# Changing a minibinder against SarZ

The target is the HTH-type transcriptional regulator SarZ, from Bacilli.

Target sequence: MTLANQLCFSVYHASRLFIKFYQQALQPFALTYPQYLVLLALWEEDRQPLHALGEQLDFGSNTLTPLLKRMENKGWLTRQLGSSDHRQLIIQLTEKGRASKTAIFQAIRLCVTQQNIDPERYQSTLKQNHELIATLEKMLD

Starting binder sequence: QMSEAEIYEEVAKKFEKEFEEALKSFREIKAHSNPDDSGIISEEGYAKILRFGLGQEAAREIRRRLQ

All structures and outcomes here are computed predictions, with nothing measured in a lab.

## 1. H32Y and L54F

With H32Y and L54F, the variant is predicted to bind more weakly than the start. In the binder's first helix, Tyr32 keeps histidine's contacts with target Glu95 and Lys96 and adds Ala99. In the second helix, Phe54 rests on target Leu110 as leucine does. Contacts also shift elsewhere, and the losses include the salt bridge from binder Glu18 to target Arg109. Neither change can be blamed alone, and the start remains the working design.

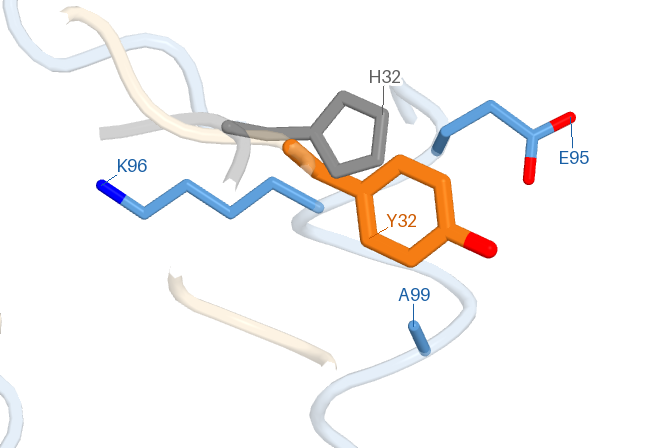
H32Y is shown with the old side chain in gray, the new one in orange, and target Glu95, Lys96 and Ala99 in blue. Here and below, any dashes link polar atoms that lie close in one sampled model; the text counts only contacts that most of the models share.

## 2. I41W, L54F and Q56K

I41W, L54F and Q56K together send computed binding down. In the binder's loop, Ile41 forms a backbone hydrogen bond with target Pro28, whereas Trp41 bonds to the backbone of target Phe29 and lies against Phe29, Trp76 and Lys96. Binder Phe54 still meets target Leu110, and binder position 56 stays peripheral. The whole binder shifts and again loses its Glu18 salt bridge, which may outweigh the new packing.

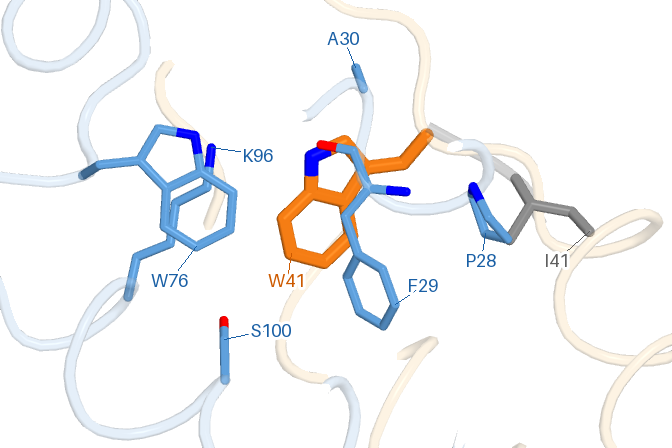
I41W is shown with target residues including Pro28, Phe29, Trp76 and Lys96.

## 3. F26L, H32E and E57K

The variant carrying F26L, H32E and E57K is predicted to bind far more weakly. It has no reliable placement on the target, so only the old contacts offer clues. Binder Phe26 lies against target Phe29, binder His32 against target Glu95 and Lys96, and binder Glu57 pairs with target Arg109. A lysine at 57 could turn that attraction into repulsion, though either other change may also matter.

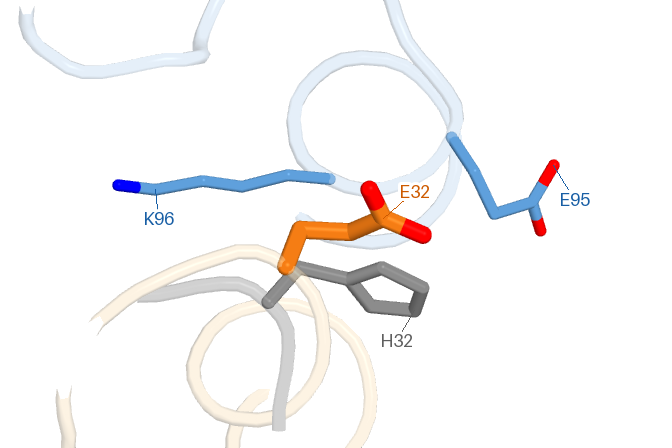
H32E, laid onto the working design's pose, is shown with target Glu95 and Lys96.

## 4. G39A, E57Q and R60K

After G39A, E57Q and R60K, computed binding goes down sharply, and no convincing complex emerges. In the working design, the loop's Gly39 only grazes the target, while binder Arg60 hydrogen-bonds to the backbone of target Thr113. The shorter lysine may miss that bond, and a neutral glutamine at binder position 57 cannot keep the salt bridge to target Arg109.

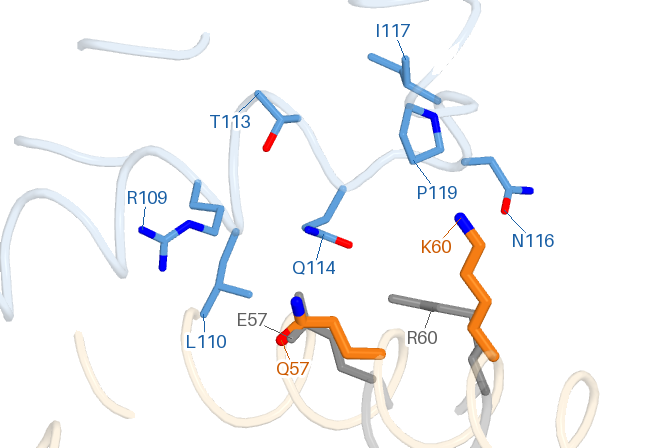
E57Q and R60K are shown with target residues including Arg109, Thr113 and Asn116.

## 5. E18L and F26K

Combining E18L with F26K gives a variant predicted to bind much more weakly, with its position on the target unresolved. Both changes lie in the binder's first helix. Leu18 lacks the charge that pairs with target Arg109, and binder Lys26 brings a charge to where an aromatic ring meets target Phe29. Either mismatch could account for the loss.

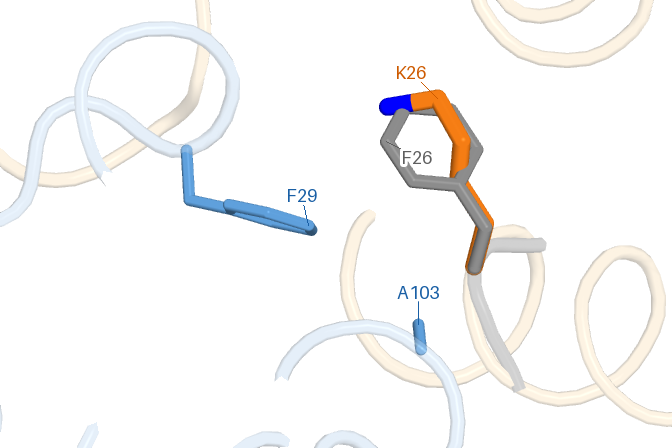
F26K is superimposed on the working design's pose, with target Phe29 and Ala103.

## 6. I41W, I49F and G55A

With I41W, I49F and G55A, computed binding goes up, and this variant becomes the working design. In the binder's second helix, Ile49 touches target Pro28, but Phe49 instead covers target Ala107, Leu110 and Cys111, a nonpolar patch that suits a broad ring. Binder Trp41 now keeps the backbone bond to target Pro28 and adds contact with Gln27, unlike in variant 2.

Binder Ala55 makes no lasting contact, and binder Phe52 leaves target Gln114. The new aromatic packing is a plausible source of the gain, although no change is tested alone.

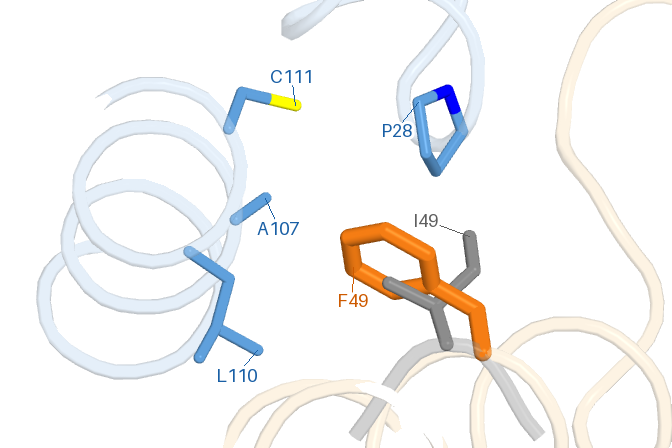
I49F is shown with target Pro28, Ala107, Leu110 and Cys111.

## 7. E28I, I40L and W41P

E28I, I40L and W41P yield a variant predicted to bind far more weakly than the new working design. Binder Ile28 removes a negative charge near target Glu95, which ought to help. However, binder Pro41 has no backbone NH to donate, and the hydrogen bond with target Pro28 moves to binder Leu40. Binder Asp37 loses its salt bridge to target Lys74, and binder Tyr46 leaves target Phe29. A rearranged loop may be the cost.

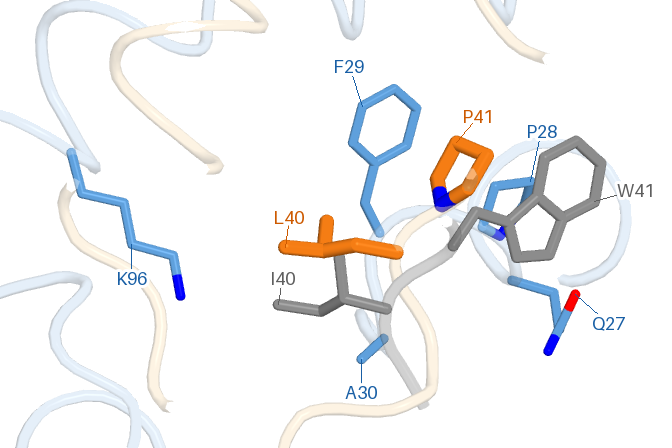
I40L and W41P are shown with target Gln27, Pro28, Phe29, Ala30 and Lys96.

## 8. E21N, F26M and E28D

When E21N, F26M and E28D enter the first helix, computed binding goes down steeply, leaving no dependable pose. Binder Glu21 only brushes target Thr102, and binder Asp28 retains the negative charge that sits near target Glu95. Losing the binder's Phe26 ring against target Phe29 is a reasonable suspect, since variants 3 and 5 also remove it.

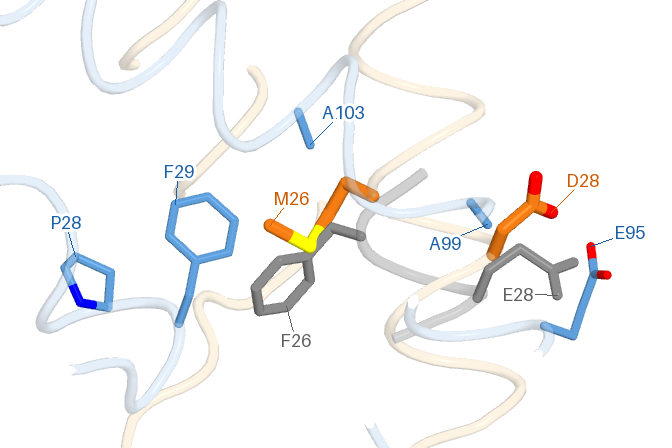
F26M and E28D are shown with target Pro28, Phe29, Glu95, Ala99 and Ala103.

## 9. I40H, W41G and L54S

The combination of I40H, W41G and L54S is predicted to bind much more weakly and cannot be placed with confidence. In the working design, Ile40 covers target Phe29, Trp41 covers target Gln27 and Pro28, and Leu54 covers target Leu110. Each is replaced by something more polar or much smaller, which probably strips packing from both the loop and the second helix.

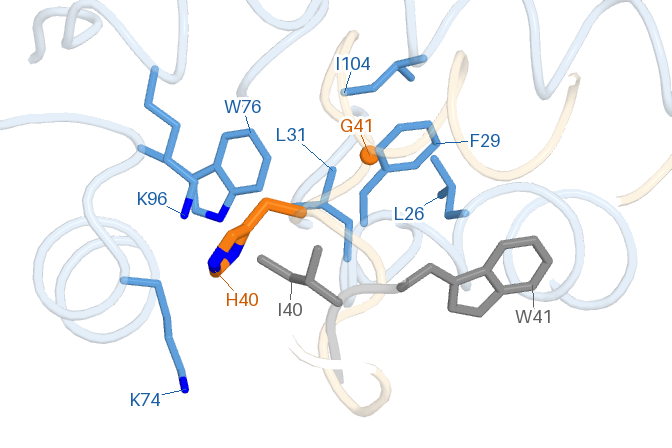
I40H and W41G are laid onto the working design's pose, with target residues including Phe29, Lys74, Trp76 and Lys96.

## 10. E28V, I29V and Y46F

The variant with E28V, I29V and Y46F is predicted to bind more tightly and becomes the working design. Binder Val28 keeps contact with target Ala99 without putting a like charge beside Glu95. Binder Val29 trades target Phe29 for Lys96 while keeping Ser100. Binder Phe46 gives up tyrosine's hydrogen bond to the backbone of target Ala103, but both it and binder Phe26 now reach target Pro28. Reduced repulsion and better nonpolar packing may both contribute.

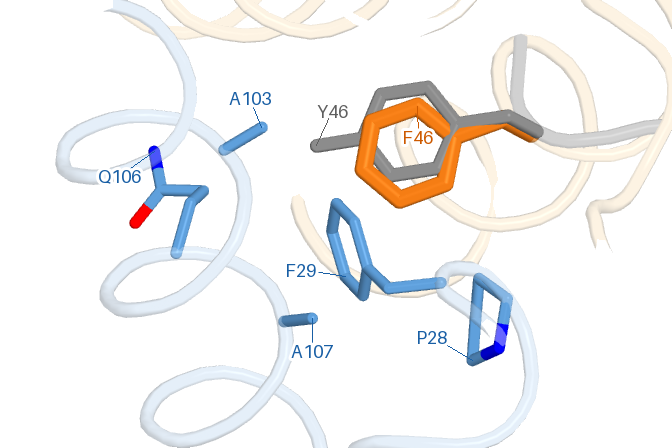
Y46F is shown with target Pro28, Phe29, Ala103, Gln106 and Ala107.

## 11. V28A and F46Y

With V28A and F46Y, computed binding goes down a long way, and no trustworthy pose remains. Binder Ala28 offers less surface to target Ala99, while binder Tyr46 returns a hydroxyl to the ring facing target Pro28, Phe29 and Ala103. Earlier working designs accommodate that tyrosine, so any penalty from it would depend on its neighbours. The contacts do not explain the size of this drop.

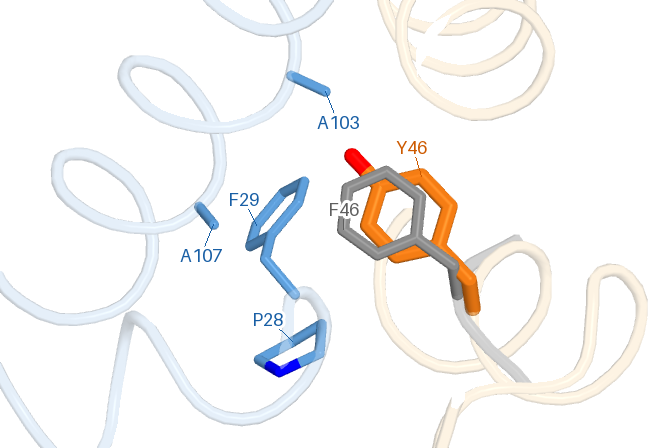
F46Y is overlaid on the working design's pose, with target Pro28, Phe29, Ala103 and Ala107.

## 12. S25H, D37E and G39K

S25H, D37E and G39K produce a variant predicted to bind far more weakly, with no clear docking position. Binder Ser25 sits close against a target helix, hydrogen-bonding to the backbone of Ala99 and Ala103, and histidine may simply be too large there. In the binder's loop, the longer Glu37 could disturb the pairing with target Lys74, and replacing binder Gly39 could restrict the backbone.

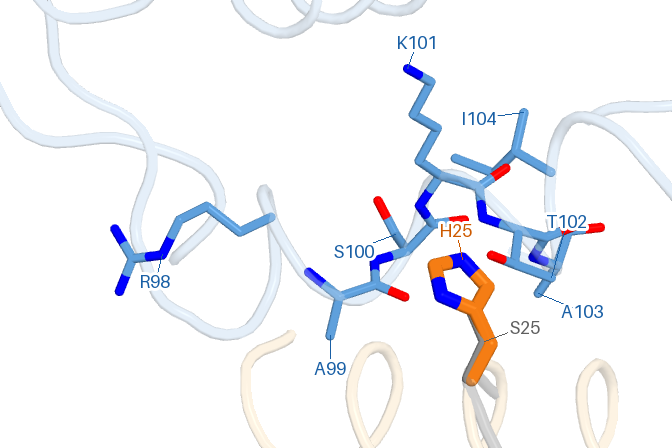
S25H is laid onto the working design's pose, with target residues including Ala99, Thr102 and Ala103.

## 13. E18L, I40L and W41L

Following E18L, I40L and W41L, computed binding goes down greatly. Binder Leu18 loses the salt bridge to target Arg109 and hardly reaches the surface. In the loop, Leu40 still meets target Phe29, and binder Leu41 keeps the backbone bond to target Pro28 but loses Gln27. Binder Phe46 also slips off target Pro28. The missing charge pair and thinner packing are likely causes, and the backbone bond does not make up for them.

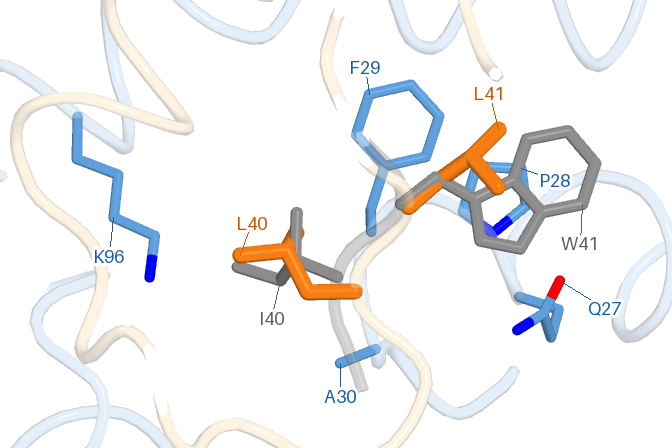
I40L and W41L are shown with target Gln27, Pro28, Phe29, Ala30 and Lys96.

## 14. D37W and F49V

A variant bearing D37W and F49V is predicted to bind much more weakly, and its placement is uncertain. Tryptophan cannot replace the salt bridge between binder Asp37 and target Lys74. Valine is probably too short to span target Ala107, Leu110 and Cys111 as binder Phe49 does. The two effects cannot be separated here.

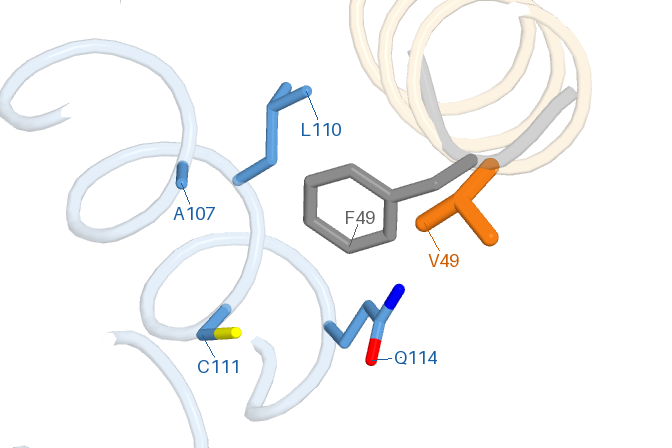
F49V is superimposed on the working design's pose, with target Ala107, Leu110, Cys111 and Gln114.

## 15. E18F, H32F and L54M

E18F, H32F and L54M send computed binding far down, with no credible complex to inspect. Binder Phe18 cannot form a salt bridge with target Arg109, and binder Phe32 would set a nonpolar ring beside the charged target residues Glu95 and Lys96. Binder Met54 looks like a milder change for a site facing target Leu110. Added hydrophobicity seems a poor substitute for matching the target's polar groups.

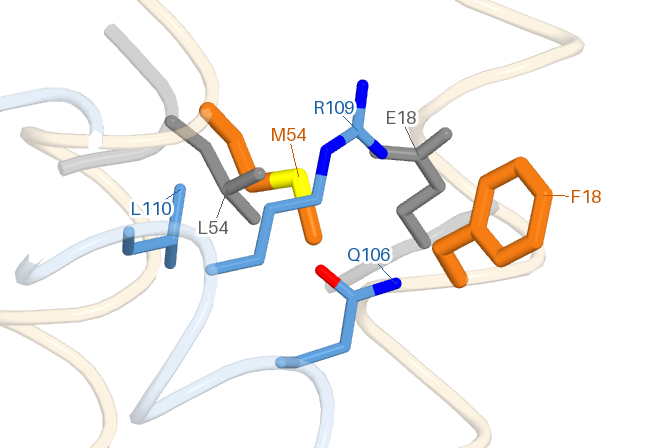
E18F and L54M are shown with target Gln106, Arg109 and Leu110.

## 16. F46I, L54S and Q56K

With F46I, L54S and Q56K, the binder is predicted to bind far more weakly and finds no settled pose. A branched isoleucine may not reproduce the flat contact of binder Phe46 with target Pro28, Phe29 and Ala103. Binder Ser54, as in variant 9, offers little to target Leu110. Binder Gln56 only skims target Gln114, so its contacts say little about the effect of lysine.

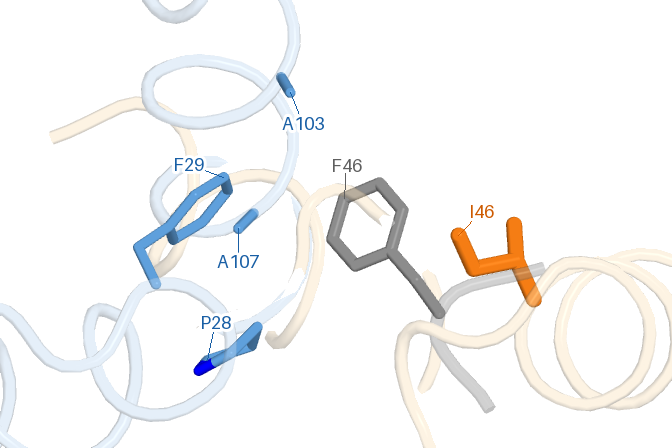
F46I is overlaid on the working design's pose, with target Pro28, Phe29, Ala103 and Ala107.

## 17. F15Y and L54F

With F15Y and L54F, computed binding goes up, and both changes join the working design. In the binder's first helix, Tyr15 only brushes target Arg109, as phenylalanine does. Binder Phe54 keeps target Leu110 and extends to Gln106, which may explain the gain, although F15Y could contribute. In variants 1 and 2, the same L54F change reaches only target Leu110 and computed binding goes down, so its value may depend on the surrounding sequence.

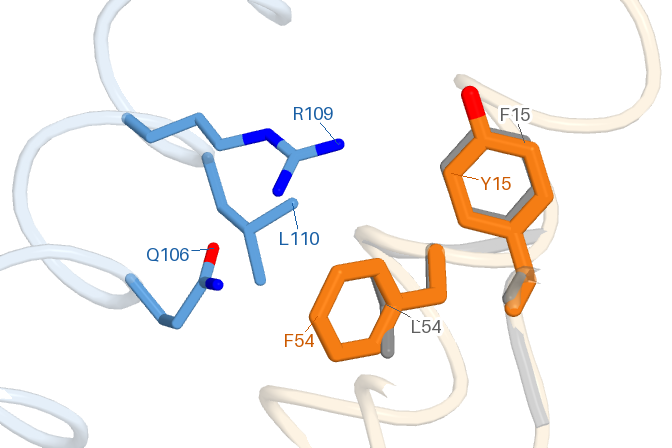
L54F and F15Y are shown with target Gln106, Arg109 and Leu110.

## What SarZ wants from a binder

Variant 17 is the best design overall, with this sequence: QMSEAEIYEEVAKKYEKEFEEALKSFRVVKAHSNPDDSGIWSEEGFAKFLRFGFAQEAAREIRRRLQ

It carries F15Y, E28V, I29V, I41W, Y46F, I49F, L54F and G55A. It is predicted to bind far more tightly than the start, and its interface is modelled with confidence.

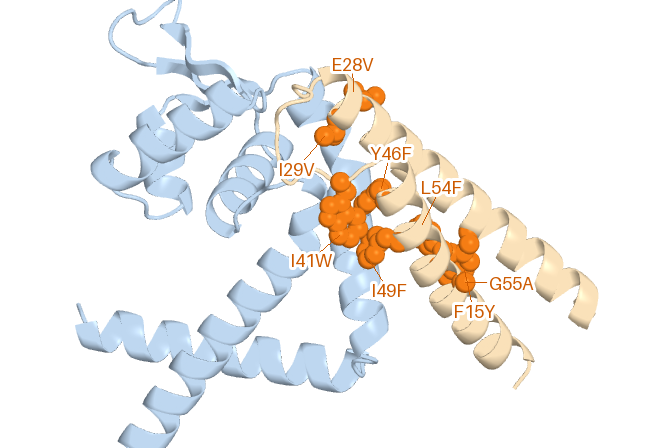
The whole final complex is shown with the target in pale blue, the binder in pale orange, and side chains that differ from the start as orange spheres.

Every variant combines changes, so the preferences of single positions are inferences. The predictions favor aromatic and hydrophobic side chains over two target patches. Binder Phe26, Ile40, Trp41 and Phe46 gather around target Pro28 and Phe29, with the loop held by a backbone hydrogen bond. Binder Phe49 and Phe54 cover the target helix around Leu110.

Around these patches, the predictions favor matched charges: binder Glu18 and Glu57 for target Arg109, and binder Asp37 for target Lys74. They also favor a small hydrogen-bonding serine at binder position 25, uncharged valines at 28 and 29, and keeping binder His32 beside target Glu95 and Lys96. Binder Arg60 adds hydrogen bonds to target Thr113 and Asn116.

Computed binding goes down in variants that remove those salt bridges, replace the interface's aromatic rings with smaller or polar side chains, crowd binder position 25, or put proline or glycine at binder position 41. The predictions favor avoiding such changes and extending nonpolar packing while the charge pairs stay intact.